The target was a NIPSNAP domain-containing protein from Gammaproteobacteria.

Target sequence: MATYHLRRYFLASDDATIAYLDIWHAHVASLAALNIATEGFFTVAERPREIVALLRFAEGANPEQAICDYMASPGFTQDMVGFDMTQIKHVEVQTLSPSVGSPLT

Starting nanobody, numbered sequentially along the chain: QVQLVESGGGVVQPGRSLRLSCAASGFTRIVVLMGWYRQAPGKQRELVARIAILSDATNYADSVKGRFTISRDNSKNTMYLQMNSLKPEDTAVYYCAAFELLRNGGWDKYWGQGTQVTVSS

Predicted structure:
């Protein structure tokens, strides 16, 4: 049974939000290279400086270690070229497990 | 308590070099990234260089590529910025930043107090 992260990124400005949203197109591939699937990434209508991502980790993976490995990876490094990570004010994360009958497993 | 302590700033002539150091301590979890930022008078703080602690993968601002080198020693909590061919436009307060991975997979960021670099003829 896979583990999921619901990740909320809170950006400091509209420009930073636009830039980071564009980066998420590249993140899909760079995460996949480390066996982390992106089920979706989203804007939030009532919070225009928030980005939400739903990630799926491989069965048996430790999500903390997987994120650590990802942030150290060449793919993440390349994705973030030219982007000031301090423009991400904070990140909120919820760890999710699929419920019986859920379409995601 | 978490501490980031910068050192190595100073006043130098154009074309000279400086080496900044950042000593990090007090973290209770894995530091995943460290970086150097700078803020010139009247300007926003900007990224200069960043290093991933586990892999040593680096990023640089375009304005410093080829002149500045970020590195760390075998201790993963100490970071350096070698600044060569300094220009007046490099004049700024330089800050060390560190990104600590939280148990839930988010991160926190920490700043040092800054060290002044002044490049003037």
């Amino acid at each position: 049974m896979a583990t999921y992260h619901l990740r909320r990124y809170f950006l400091a400005s509209d420009d930073a939000t636009i830039a980071y949203l564009d980066i998420w197109h590249a993140h899909v591939a760079s995460l996949a290279a480390l066996n982390i699937a992106t089920e979706g990434f989203f804007t939030v209508a009532e919070r225009p400086r928030e980005i939400v991502a739903l990630l799926r980790f491989a069965e048996g993976a430790n999500p903390e270690q997987a994120i650590c490995d990802y942030m150290a990876s060449p793919g993440f490094t390349q994705d973030m070229v030219g982007f000031d990570m301090t423009q991400i004010k904070h990140v909120e994360v919820q760890t999710l497990s699929p419920s019986v009958g859920s379409p995601l497993t | 308590q978490v501490q980031l302590v910068e050192s190595g700033g100073g006043v130098v002539q154009p074309g000279r070099s400086l080496r900044l150091s950042c000593a990090a301590s007090g973290f209770t979890r894995i530091v995943v990234l460290m970086g150097w930022y700078r803020q010139a008078p009247g300007k926003q703080r900007e990224l200069v260089a960043r290093i991933a602690i586990l892999s040593d993968a680096t990023n640089y601002a375009d304005s410093v590529k080829g002149r500045f080198t970020i590195s760390r020693d075998n201790s993963k909590n100490t970071m350096y910025l070698q600044m060569n061919s300094l220009k007046p436009e490099d004049t700024a307060v330089y800050y060390c930043a560190a990104f600590e991975l939280l148990r839930n997979g988010g991160w926190d960021k920490y700043w040092g107090q800054g060290t002044q670099v002044t490049v003037s003829s």

Nothing was measured in an assay; all structures and effects on binding were predicted by a model.

## Mutant 1: L102→K/G105→I

Introducing L102→K/G105→I was predicted to lower binding sharply. In the binder's CDR3, L102 had grazed target E64, and the G105 backbone had hydrogen-bonded to target R7. The mutant could not be placed reliably, but a branched isoleucine may have fitted poorly where glycine had been.

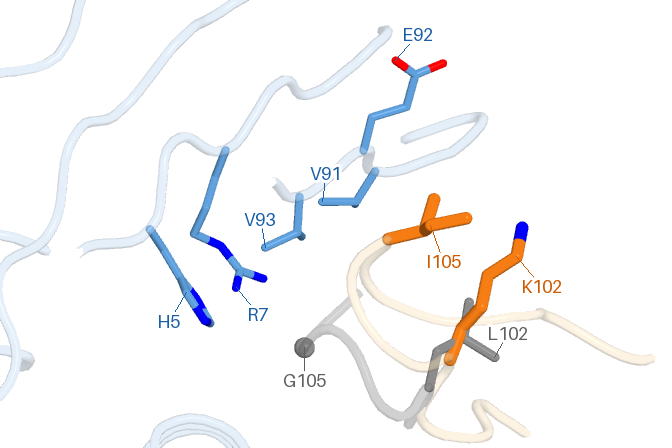
L102→K/G105→I overlaid on the parent's pose near target H5, R7 and V93, with old side chains gray, new ones orange and target residues blue. Only one of the repeated predictions is pictured each time, with dashes for its possible hydrogen bonds; the text counts only contacts that most of the models share.

## Mutant 2: R50→S/T58→V

Benchmarked against the parent sequence, R50→S/T58→V ranked far lower for predicted binding. In CDR2, R50 had hydrogen-bonded to the backbone of target M80 and F83, while T58 only brushed target T77. No dependable pose emerged. Serine was probably too short to replace arginine, although valine may also have contributed.

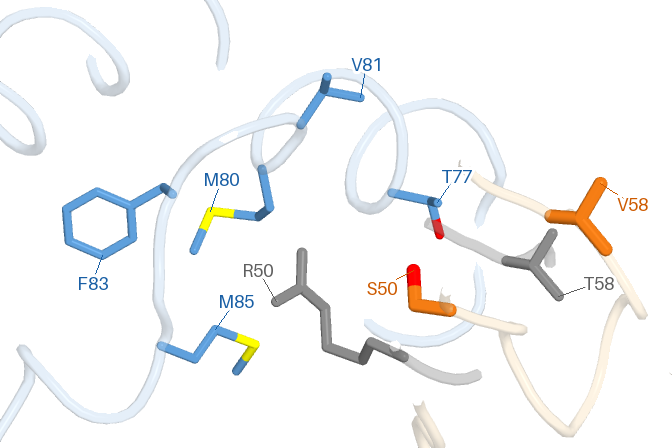
R50→S/T58→V beside target T77, M80 and F83.

## Mutant 3: F99→P/L101→I

Built from the parent sequence, F99→P/L101→I was modelled as much the weaker binder, with an uncertain pose. These CDR3 residues had rested against target M85 and C68, respectively. Proline removed an aromatic ring and constrained the backbone, while isoleucine moved a branch point; either could have disturbed the packing.

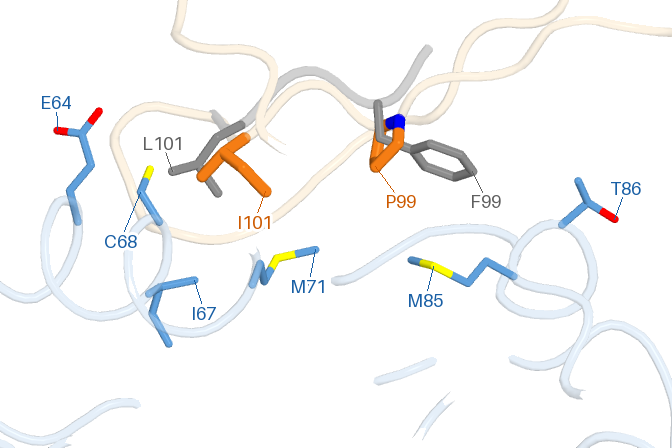
F99→P/L101→I beside target C68, M71 and M85.

## Mutant 4: F99→M

F99→M was computed to give a probably far worse binder. The CDR3 phenylalanine had lain against target M85, and the mutant's contacts could not be established. Since methionine is also nonpolar, hydrophobicity alone seemed insufficient here, and the ring's flat, rigid shape may have mattered.

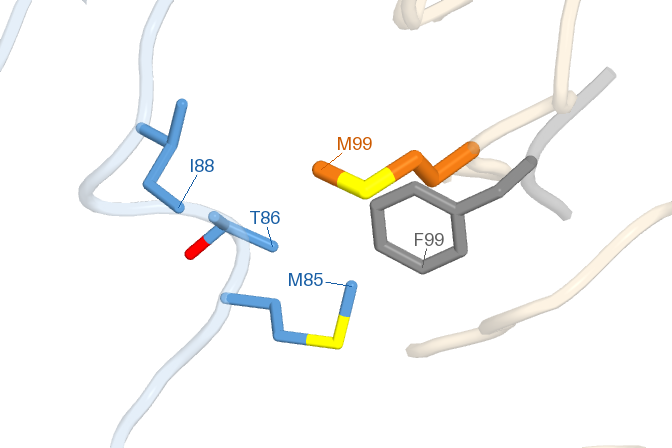
F99→M beside target M85, T86 and I88.

## Mutant 5: K109→M

Introducing K109→M was predicted to lower binding. In CDR3, K109 had packed against target T86 and hydrogen-bonded to its backbone. Methionine offered similar length without a polar tip, which perhaps suited this site less well, but there was no trustworthy pose to inspect.

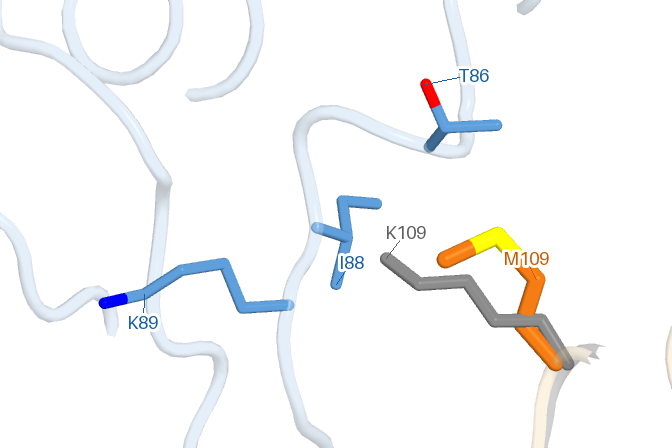
K109→M beside target T86, I88 and K89.

## Mutant 6: N104→S/G105→A

Against the parent sequence, N104→S/G105→A ranked far lower for modelled binding. In CDR3, N104 had contacted target V93, next to the backbone hydrogen bond from G105 to target R7. The new pose was unresolved. Shortening the asparagine may have cost packing, or replacing glycine may have strained the loop.

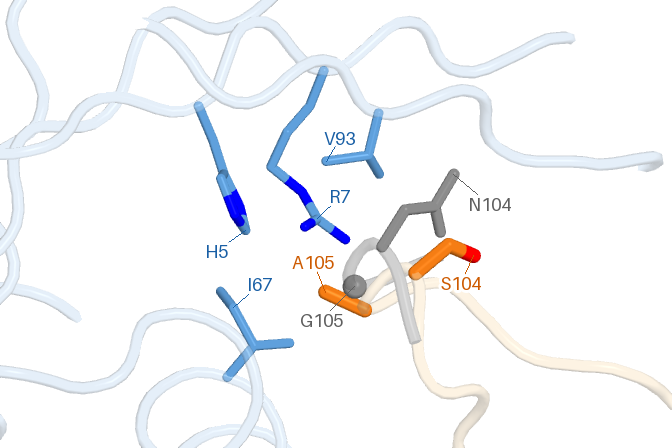
N104→S/G105→A beside target R7 and V93.

## Mutant 7: L101→R/K109→M

The L101→R/K109→M mutant was expected to bind much more weakly than the parent sequence. Binder L101 and K109 had met target C68 and T86, respectively, and their replacements could not be located with confidence. The drop exceeded that for K109→M alone, suggesting that charged arginine was a poor substitute for leucine beside the cysteine.

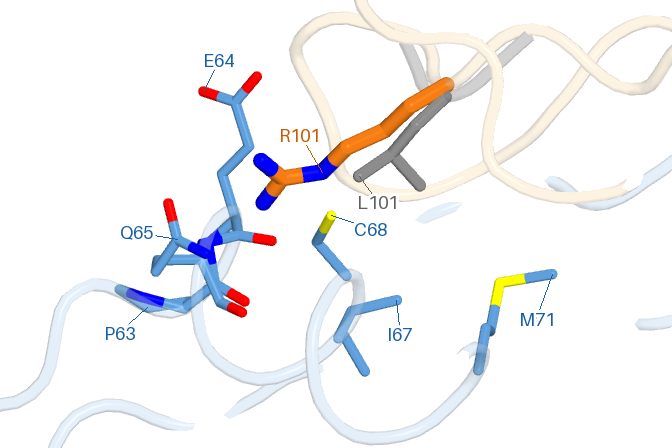
L101→R overlaid on the parent's pose near target E64, I67 and C68.

## Mutant 8: L54→F/K109→E

The prediction marked L54→F/K109→E as probably a far worse binder, without settling on a pose. L54 in CDR2 had touched target A72, and K109 had bonded to the target T86 backbone. Glutamate reversed the charge and could not donate that hydrogen bond, although phenylalanine's bulk may have shared the blame.

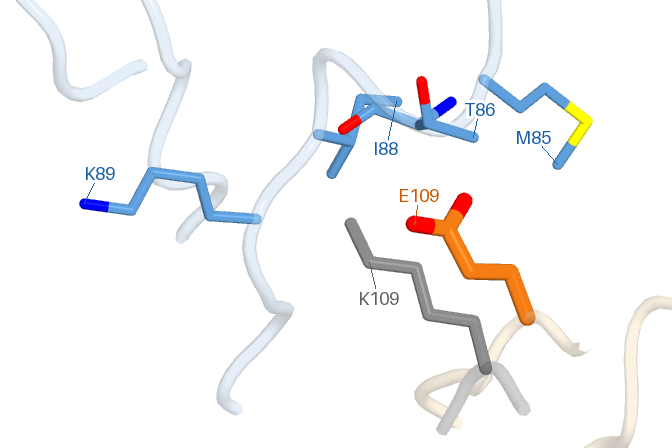
K109→E beside target T86, I88 and K89.

## Mutant 9: F99→W

Introducing F99→W lowered predicted binding, though less severely than F99→M had. Keeping an aromatic ring may have preserved some of the packing against target M85, but the mutant's placement was too uncertain to confirm this.

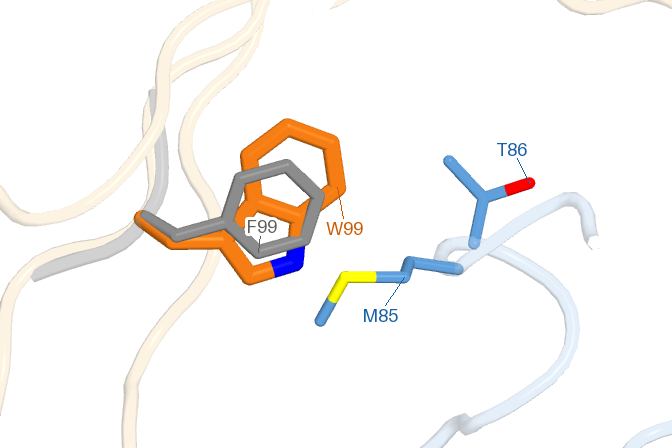
F99→W beside target M85 and T86.

## Mutant 10: S55→G/F99→S

Compared with the parent sequence, still the starting nanobody, S55→G/F99→S ranked far lower for computed binding and lacked a reliable pose. It removed both the CDR2 hydroxyl that bonded to the target A72 backbone and the CDR3 ring against target M85. Either loss could have mattered.

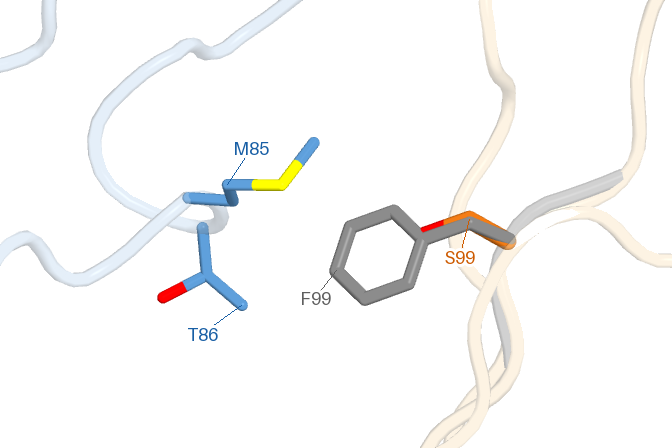
F99→S overlaid on the parent's pose near target M85 and T86.

## Mutant 11: A57→L

Built from the parent sequence, A57→L was predicted to be much the stronger binder. In CDR2, alanine had packed against target T77, whereas leucine reached both T77 and P74. Elsewhere, binder L33 gained contact with target F76, while binder L54 and N59 lost their packing against target A72 and V81, respectively.

The larger nonpolar side chain probably covered this helical patch more fully. This mutant became the parent sequence.

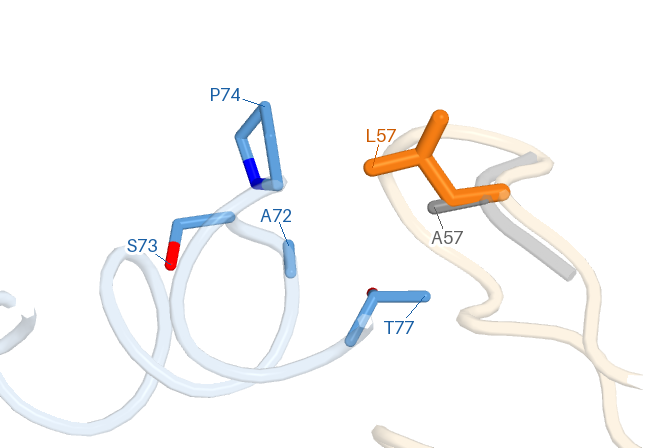
A57→L beside target P74 and T77.

## Mutant 12: F99→W/K109→H

By prediction, F99→W/K109→H was probably a better binder. W99 packed against target M85 and T86, as F99 had in this parent. H109 gave up lysine's hydrogen bonds to the target T86 and I88 backbone, but stayed against T86 and reached K89. Binder N104 and W107 gained hydrogen bonds to the backbone of target V93 and V91, respectively. Binder R50 also met target M85, while binder L33 left target M71.

Closer bonding along the target strand may have outweighed the losses. Because F99→W alone had fared worse in the starting nanobody, the gain could have reflected histidine, the pairing or the L57 background. Both substitutions joined A57→L in the parent sequence.

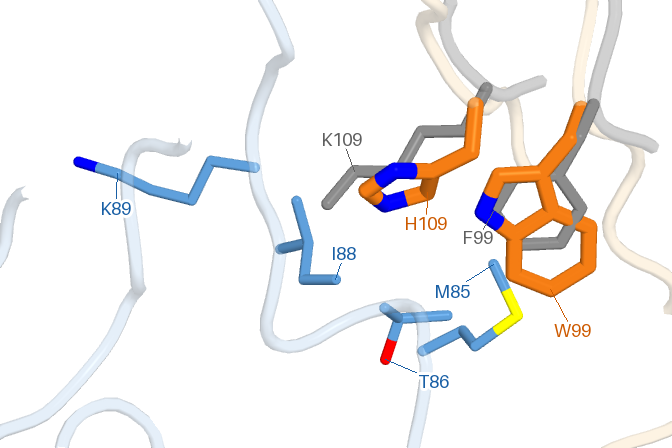
F99→W/K109→H beside target M85, T86 and K89.

## Mutant 13: R50→Y/R103→H

Introducing R50→Y/R103→H was predicted to lower binding. Binder R50 had bonded to the backbone of target M80 and F83 and packed against M85; tyrosine merely skimmed T77 and M80. CDR3 position 103 hardly met target E64 before or after, so the lost R50 contacts were the likelier, though unproven, cause.

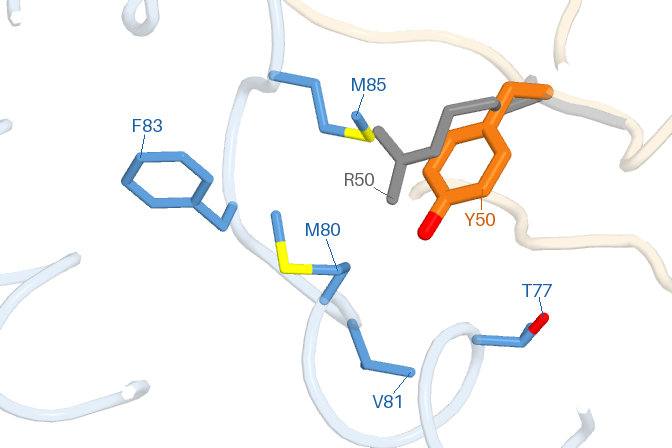
R50→Y beside target T77, M80 and F83.

## Mutant 14: R29→G/G106→N

Benchmarked against the parent sequence, R29→G/G106→N ranked lower for predicted binding. Glycine abolished the CDR1 salt bridge to target E64. In CDR3, where G106 had made only glancing contact, asparagine packed against target E92 and bonded to the V93 backbone, and binder L101 reached target I67. However, binder N104 lost its hold on target V93, and binder G105 its bond to target R7. The new contacts apparently did not repay these losses.

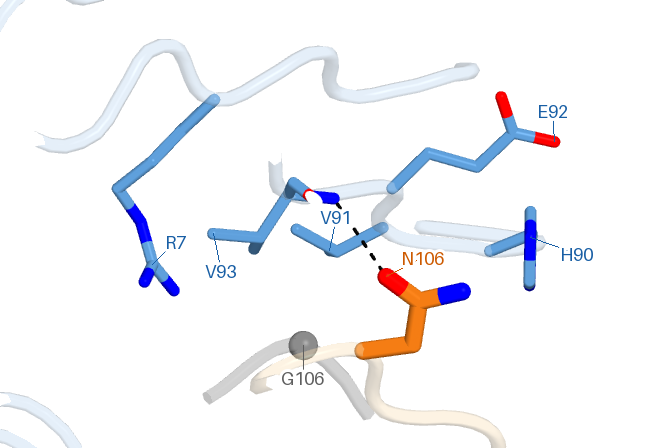
G106→N beside target R7, E92 and V93.

## Mutant 15: R50→F

Made from the same parent sequence, R50→F was modelled as the weaker binder. Phenylalanine lay against target T77 and M80 but lacked arginine's backbone hydrogen bonds and M85 contact. Binder N59 gained packing with target T77 and V81, while binder L57 lost T77. This single substitution suggested that aromatic packing could not replace a long hydrogen-bond donor here.

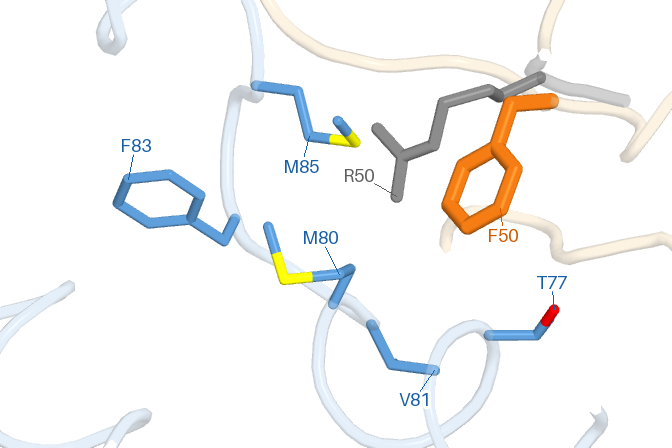
R50→F beside target T77, M80 and F83.

## Mutant 16: S55→R/R103→G

S55→R/R103→G was computed to be probably a far worse binder. Arginine kept serine's packing against target A72 and added P74, but lost the hydrogen bond to the A72 backbone. Binder A52 and L54 also gained contact with target A72, and position 103 remained marginal to target E64. The lost bond or a more flexible CDR3 may have contributed, but the contacts did not explain so large a drop.

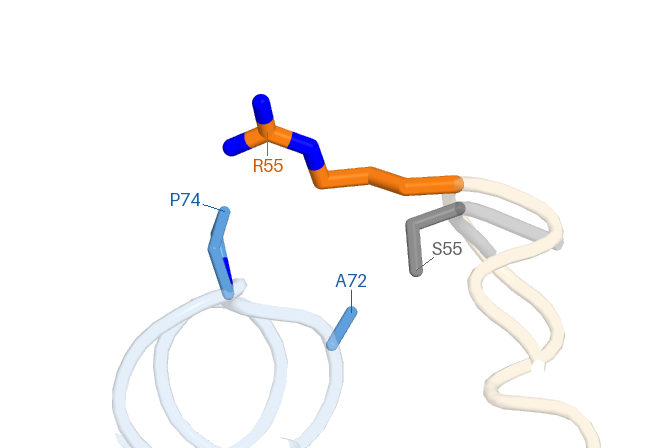
S55→R beside target A72 and P74.

## What the predictions favored

The best design was mutant 12, carrying A57→L/F99→W/K109→H. It had a confidently modelled interface and was predicted to bind far better than the starting nanobody.

Final sequence: QVQLVESGGGVVQPGRSLRLSCAASGFTRIVVLMGWYRQAPGKQRELVARIAILSDLTNYADSVKGRFTISRDNSKNTMYLQMNSLKPEDTAVYYCAAWELLRNGGWDHYWGQGTQVTVSS

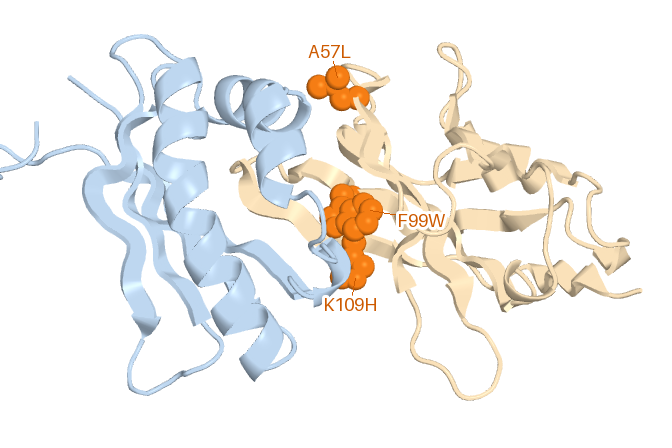
The whole final complex, with the target pale blue, the binder pale orange and side chains that differ from the start as orange spheres.

The predictions most clearly favored leucine at binder position 57, against target P74 and T77, and arginine at 50, bonding to the target M80 and F83 backbone. They preferred an aromatic residue at 99 against target M85, with tryptophan favored only alongside H109 and L57. Binder L33, Y37, W107 and W111, never varied, supplied further packing.

Paired substitutions gave less direct support for keeping the binder's R29 salt bridge, the small hydrogen-bond donor S55, nonpolar L101, and N104 and G105 against the target strands. The predictions argued against nonaromatic residues at 99, short or aromatic residues at 50, and methionine or glutamate at 109. Added bulk was favored where it extended an existing contact, as at 57, but disfavored where it displaced the backbone hydrogen bonds made from CDR2.